The target is a KOW domain-containing protein from Bacillota, possibly just one domain of it.

Target sequence: MEFERGQIVRSLAGHDKGRYFFVMDAEDGFLILADGKERKVDSPKRKRRKHTQSAGPWRHPVSQQLQSGALVPDSELRRALAAFREEHRGDKGGFTLGKKRHDRA

The binder is a nanobody, with both chains numbered sequentially rather than by an antibody scheme.

Starting sequence: QVQLQESGGGLVQAGGSLRLSCAASGNISSFDAVGWYRQAPGKEREFVAGISRVGTNYADSVKGRFTISRDNAKNTVYLQMNSLKPEDTAVYYCAAYNYSPYKFYWGQGTQVTVSS

Here is the predicted structure of the unmutated complex.
């Protein structure tokens, strides 16, 4: 399944497991992720696609701005993710750590 | 290596205007977006205005007062700041951005001080 700029994903592995990010860009098997807090727009995280999971079809104006290629500030990413977490409190986003390491960078 | 250099900052009374310029060492039209950020003492750098292929966008605090534009022939981005308020006091940074490969470039900043 193909990821798009402006989607929210959940990390499935590594030190950021369970955190949500916006997809800023997609590269050869990788996603470029930012949340406006731990990974700001000017210092994003590069993560393998297979170590991420779509957080579902959730709409926010920030997602449309990212899809259009507009500059979106860190504060707007933070606000959008806070709103997402409030609307999805208690959501069951299951993921399982395997016996092997999955978080190679 | 891309270099961005801001100019046009200074001291201005509340209600006044300033025009900031940002000269780029590379071809400014090659960026996916260019824009302005600002940082007041003790605060995080915040977005002010951006211009991309899909248009312009502004922070709510500056809408209707600030206008971003660019001149590709002069390789320059401008920020026209009208109706300035003391809370606009900050260092203003020019920024340029590409989304493939994903990268931000920053200028050195220019001080804007708005006195009451």
């Amino acid at each position: 399944m193909e990821f798009e700029r402006g989607q929210i994903v959940r990390s499935l592995a590594g030190h950021d497991k369970g955190r949500y990010f916006f997809v800023m860009d997609a590269e050869d098997g990788f996603l470029i992720l930012a949340d406006g807090k731990e990974r700001k727009v000017d210092s994003p995280k590069r993560k393998r696609r297979k170590h991420t999971q779509s957080a579902g079809p959730w709409r926010h104006p920030v997602s449309q701005q990212l899809q259009s290629g507009a500059l979106v500030p860190d504060s707007e990413l933070r606000r959008a993710l806070a709103a997402f977490r409030e609307e999805h409190r208690g959501d069951k986003g299951g993921f399982t750590l395997g016996k092997k390491r999955h978080d190679r960078a | 290596q891309v270099q961005l250099q801001e100019s046009g900052g200074g001291l201005v009374q509340a209600g006044g205007s300033l025009r900031l310029s940002c000269a780029a060492s590379g071809n400014i039209s090659s960026f996916d977006a260019v824009g302005w950020y600002r940082q007041a003492p003790g605060k995080e750098r915040e977005f002010v205005a951006g211009i991309s292929r899909v248009g312009t966008n502004y922070a709510d605090s500056v809408k209707g007062r600030f206008t971003i534009s660019r001149d590709n022939a002069k390789n320059t981005v401008y920020l026209q700041m009208n109706s300035l308020k003391p809370e606009d006091t900050a260092v203003y940074y020019c920024a340029a951005y590409n989304y493939s490969p994903y990268k931000f470039y920053w200028g050195q900043g220019t001080q804007v001080t708005v006195s009451s």

The site spans the target's strand residues Met24, Asp25 and Ile32, loop residues including Arg5, Val41, Asp42, Pro44 and Gly69 to Pro73, and helical Ser68. All structures here are computed, so every effect on binding is a prediction, not a measurement. Each round tests a binder mutation against the baseline, the best design so far.

## Round 1: A33F

Problem: What does A33F do in CDR1?

Solution: It ranks lower. Ala33 only grazes target Gly69 and Leu71, and phenylalanine yields no reliable pose. The ring may not fit.

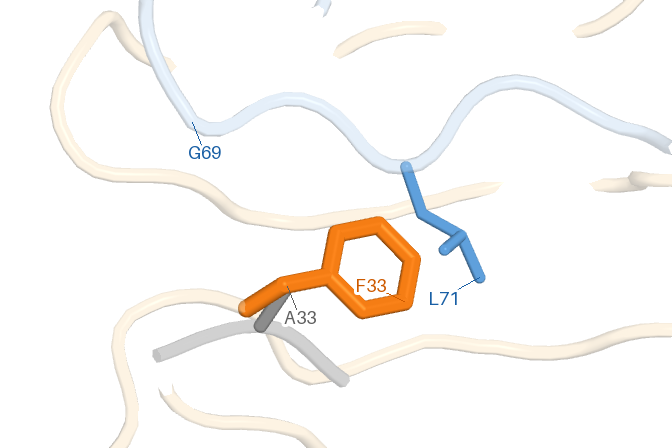
A33F beside Gly69 and Leu71, with the old side chain gray, the new one orange and target residues blue. Throughout, dashed lines are the polar contacts of just the one model drawn; the text counts only contacts that most of the models share.

## Round 2: G35R

Problem: How does G35R, also in CDR1, fare?

Solution: It is predicted to impair binding severely. Gly35 lies just within reach of target Leu71, and the arginine variant cannot be placed confidently. A long, charged side chain probably suits this nonpolar spot poorly.

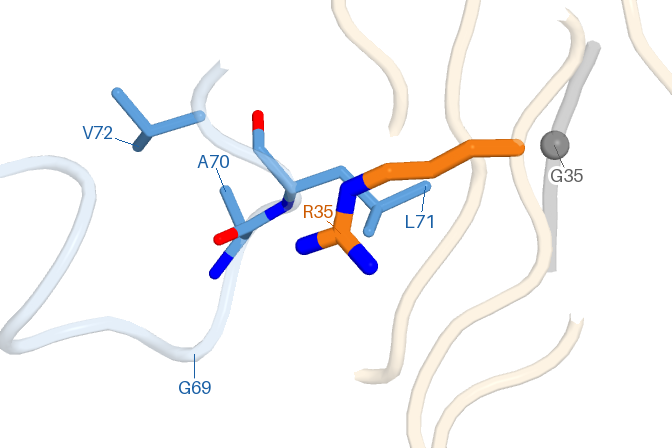
G35R, laid onto the earlier design's pose, near target Gly69, Ala70, Leu71 and Val72.

## Round 3: Y102R

Problem: What follows from Y102R in CDR3?

Solution: The design ranks far lower. Tyr102 packs against target Met24, Asp25, Ile32, Val41 and Pro44 and hydrogen-bonds to the Val41 backbone. Arginine gives no dependable pose, plausibly because this largely hydrophobic patch prefers a ring.

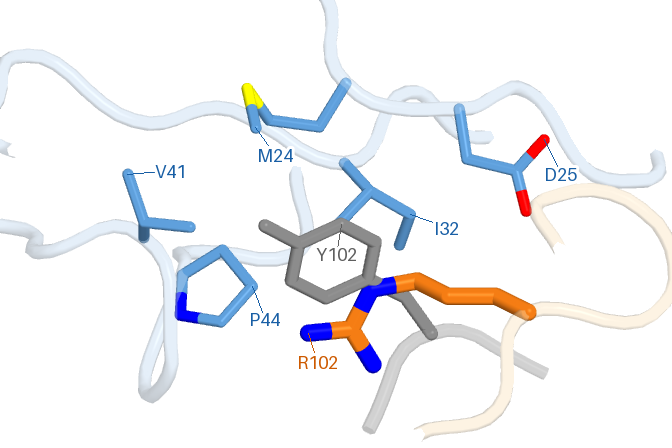
Y102R with target Met24, Asp25, Ile32, Val41 and Pro44.

## Round 4: S52L

Problem: What is the effect of S52L in CDR2?

Solution: It ranks far lower. Ser52 brushes target Gly69 and Ala70. With leucine the pose is uncertain, leaving no contacts to explain the drop.

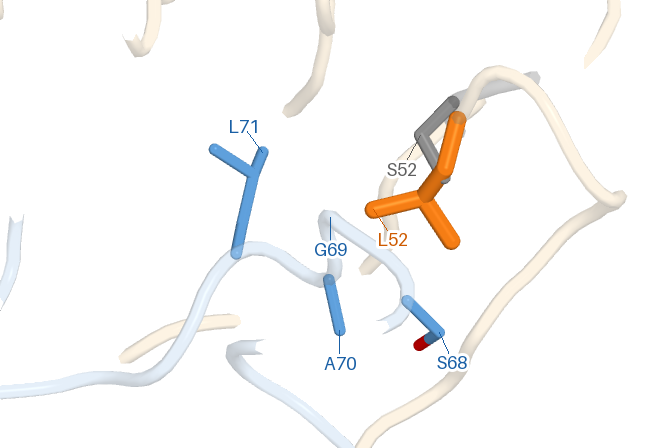
S52L beside target Ser68 to Leu71.

## Round 5: V34F

Problem: How does V34F in CDR1 compare?

Solution: It is predicted to improve binding and becomes the baseline. Both residues scarcely reach target Leu71, but the binder's Tyr102 gains a backbone hydrogen bond to target Asp25. The benefit may be indirect, through how the loops sit.

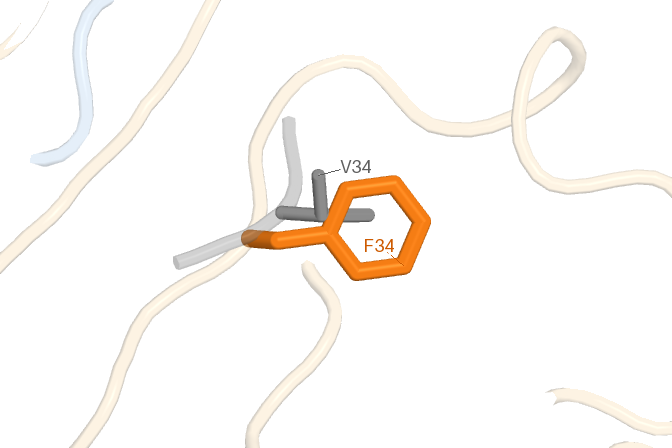
V34F, with no target residue close enough to draw.

## Round 6: Y102Q

Problem: What happens with Y102Q?

Solution: Predicted binding is badly impaired, and no trustworthy pose emerges. Glutamine can form hydrogen bonds, but probably cannot replace the ring's packing on target Met24, Ile32, Val41 and Pro44.

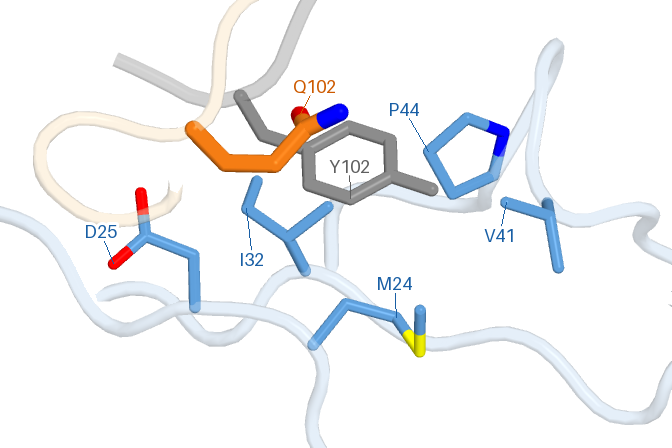
Y102Q with target Met24, Asp25, Ile32, Val41 and Pro44.

## Round 7: F104G

Problem: Where does F104G in CDR3 rank?

Solution: About level, so the baseline stays. Glycine gives up the packing of Phe104 on target Val41, Asp42 and Leu71, and binder Glu44 loses its salt bridge to target Lys40. The binder's Tyr97 now packs on Val41, perhaps compensating.

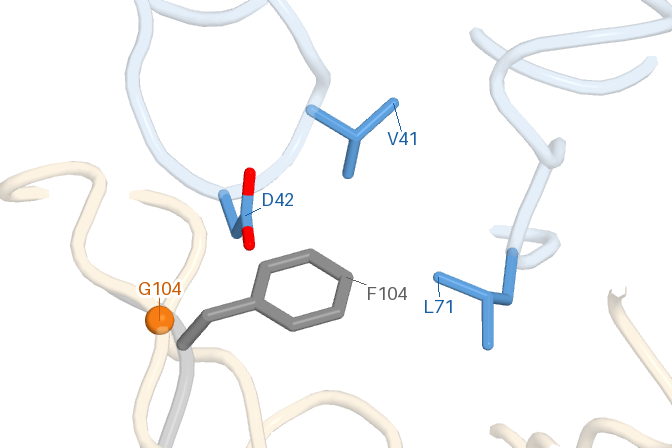
F104G beside target Val41, Asp42 and Leu71.

## Round 8: S52Y

Problem: What does S52Y do?

Solution: The ranking hardly moves, and serine stays. Tyrosine turns a light touch into packing on target Ser68, Gly69 and Ala70, while binder Val54 loses Ser68 and Ala70, an apparently even trade. Size alone therefore cannot explain leucine's result here.

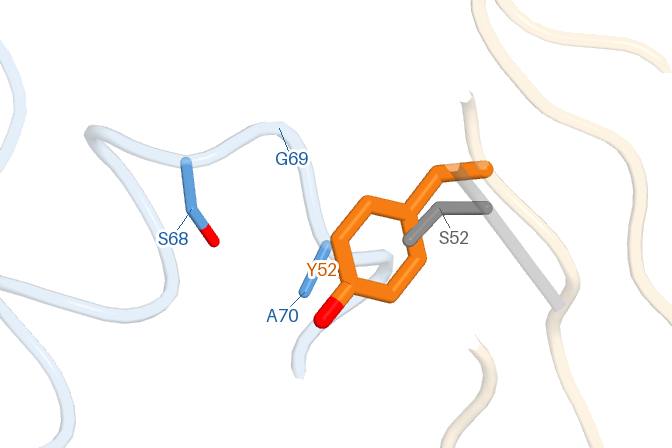
S52Y against target Ser68, Gly69 and Ala70.

## Round 9: Y102L

Problem: How does Y102L fare?

Solution: It ranks lower. Leucine keeps target Asp25 and Pro44 but loses Met24, Ile32 and Val41, including the Val41 hydrogen bond. Binder Asp60 also nears the like-charged target Glu76. Hydrophobicity seems to help, but not to replace tyrosine's reach and hydroxyl.

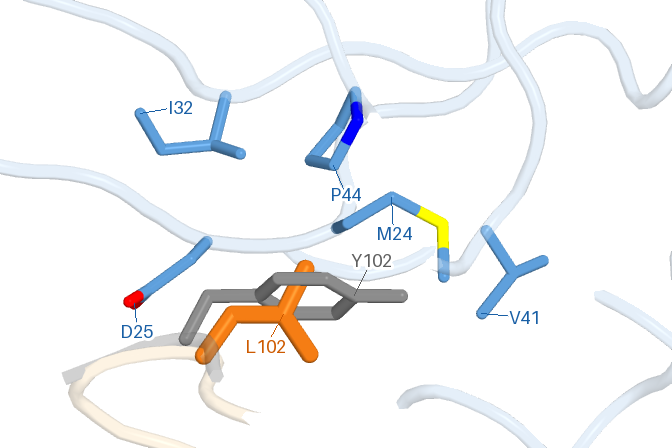
Y102L with target Met24, Asp25, Ile32, Val41 and Pro44.

## Round 10: F104W

Problem: What comes of F104W?

Solution: Predicted binding is essentially unchanged, and phenylalanine stays. Tryptophan preserves the packing on target Val41, Asp42 and Leu71 and adds a hydrogen bond to the Val41 backbone. Since glycine also ties, this side chain appears to matter little.

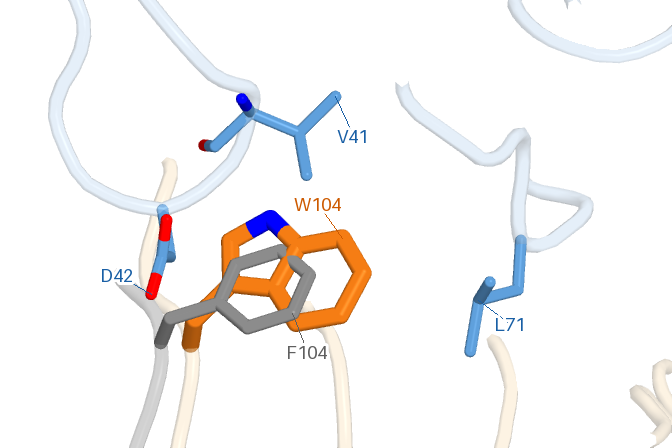
F104W beside target Val41, Asp42 and Leu71.

## Round 11: D32N

Problem: What is the effect of D32N in CDR1?

Solution: It ranks higher and is carried forward. Either residue only skims target Gly69. However, binder Tyr99 gains a hydrogen bond to target Arg5 and packing on Asp25, and binder Ser100 bonds to Asp25 through its backbone, while Val54 loses target Ala70. Removing a negative charge may help CDR3 settle against the acidic Asp25.

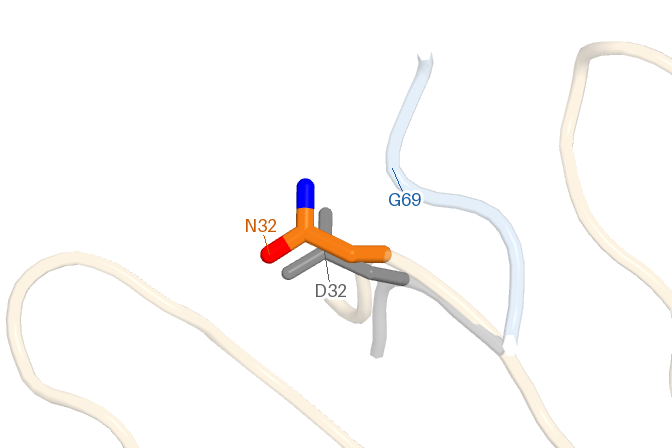
D32N near target Gly69.

## Round 12: Y97G

Problem: How does Y97G in CDR3 compare?

Solution: It ranks far lower. Tyr97 lightly touches target Met24, Gly69, Ala70 and Leu71, whereas glycine holds no lasting contact. Binder Tyr99 trades its Arg5 hydrogen bond for Met24 packing and a bond to the Ala70 backbone, and framework Phe47 loses Leu71. The target's leucine is probably left poorly covered.

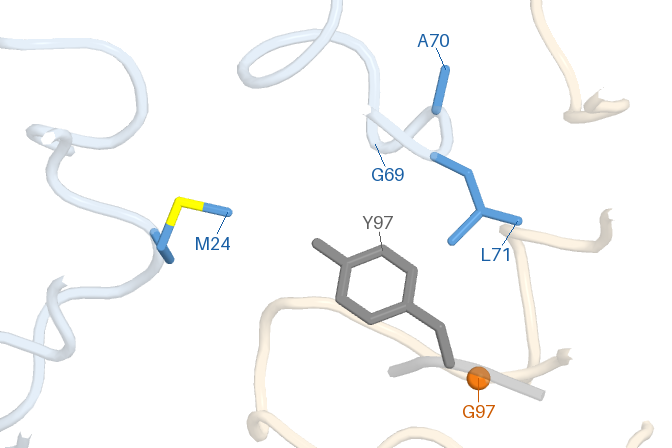
Y97G with target Met24, Gly69, Ala70 and Leu71.

## Round 13: Y97L

Problem: What happens with Y97L?

Solution: It is predicted to improve binding greatly and becomes the baseline. Leucine packs on target Leu71, which tyrosine only grazed. Binder Ser52 gains packing on Ala70, though Asn57 loses its hydrogen bond to the Leu71 backbone. Tyr99 makes the same trade as with glycine, so the snug leucine-to-leucine fit is the likelier cause.

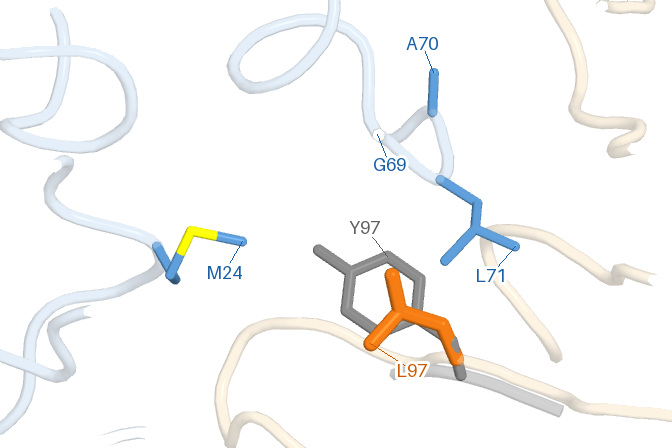
Y97L with target Met24, Gly69, Ala70 and Leu71.

## Round 14: S100P

Problem: Where does S100P in CDR3 rank?

Solution: Lower than the baseline. Ser100 hydrogen-bonds to target Asp25 through both backbone and side chain, and proline, lacking an amide hydrogen and a hydroxyl, keeps neither bond. Binder Asn57 regains its bond, but Ser52, Leu97 and Tyr99 each lose packing, suggesting a wider shift.

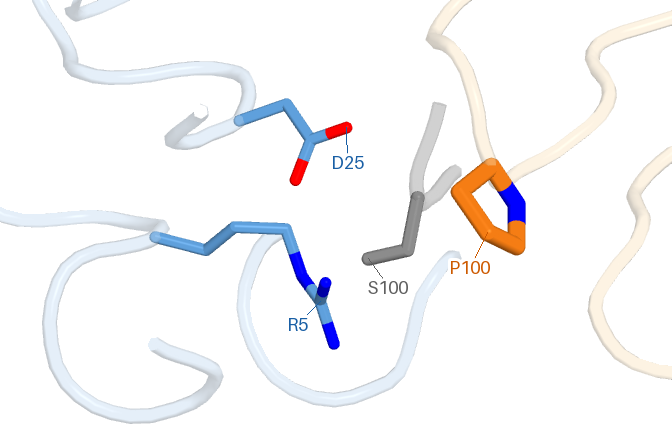
S100P near target Arg5 and Asp25.

## Round 15: Y99V

Problem: What follows from Y99V in CDR3?

Solution: It is predicted to impair binding. Valine retains packing on target Arg5 and Gly69 but loses Met24, Asp25 and the hydrogen bond to the Ala70 backbone. Binder Ser100 also loses both Asp25 bonds. Valine seems too short to bridge the site.

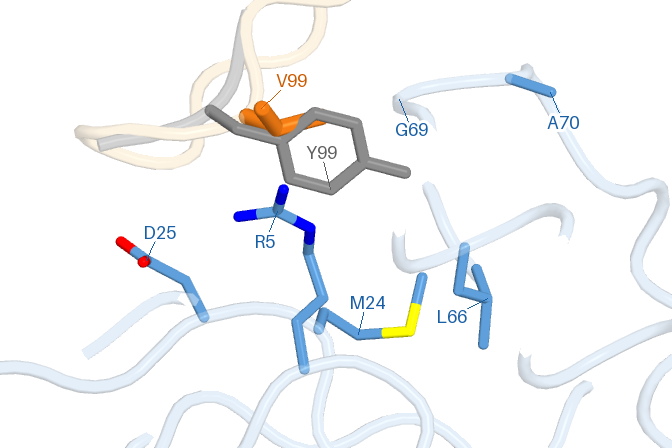
Y99V among target Arg5, Met24, Asp25, Gly69 and Ala70.

## Round 16: A33G

Problem: What does A33G do?

Solution: The variant ranks lower. Ala33 by now packs on target Ala70 and Leu71, while glycine merely brushes Gly69. With phenylalanine also ranking lower earlier, the space seems suited to a methyl group.

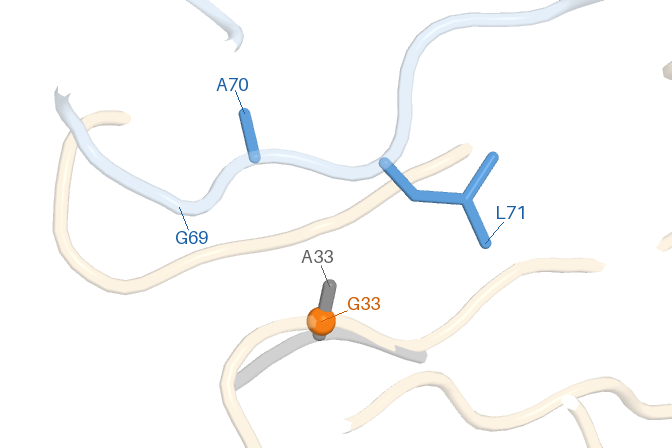
A33G beside target Gly69, Ala70 and Leu71.

## What the target wants

The best design carries D32N+V34F+Y97L and ranks far higher than the start, with a confidently predicted interface.

Final sequence: QVQLQESGGGLVQAGGSLRLSCAASGNISSFNAFGWYRQAPGKEREFVAGISRVGTNYADSVKGRFTISRDNAKNTVYLQMNSLKPEDTAVYYCAALNYSPYKFYWGQGTQVTVSS

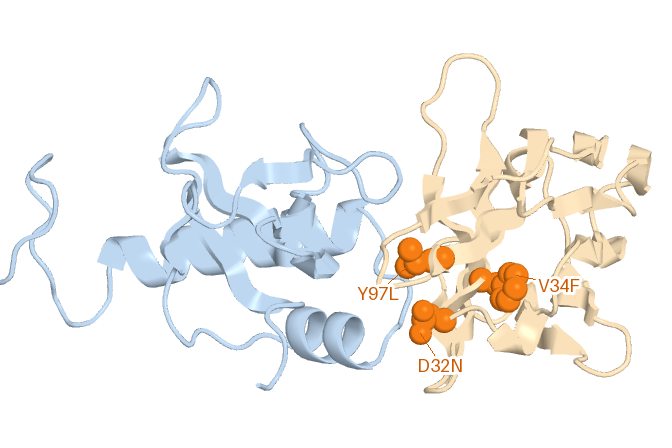
The final complex, target pale blue and binder pale orange, with the side chains that differ from the start as orange spheres.

The predictions favor close nonpolar packing around target Leu71, supplied by the binder's Leu97, the small Ala33 and framework Tyr37 and Phe47. They favor tyrosines at binder positions 99 and 102, which combine broad packing with hydrogen bonds to the target backbone, and a hydrogen-bond donor at 100 facing target Asp25. Neutral Asn32 and aromatic Phe34 seem to help indirectly. Framework Glu44 and Trp106 meet target Lys40 and Asp42 but are untested, while position 104 tolerates both glycine and tryptophan.

The changes to avoid, by these predictions, are replacing Tyr102, shortening Tyr99, and placing glycine at 33 or 97, phenylalanine at 33, arginine at 35, leucine at 52 or proline at 100.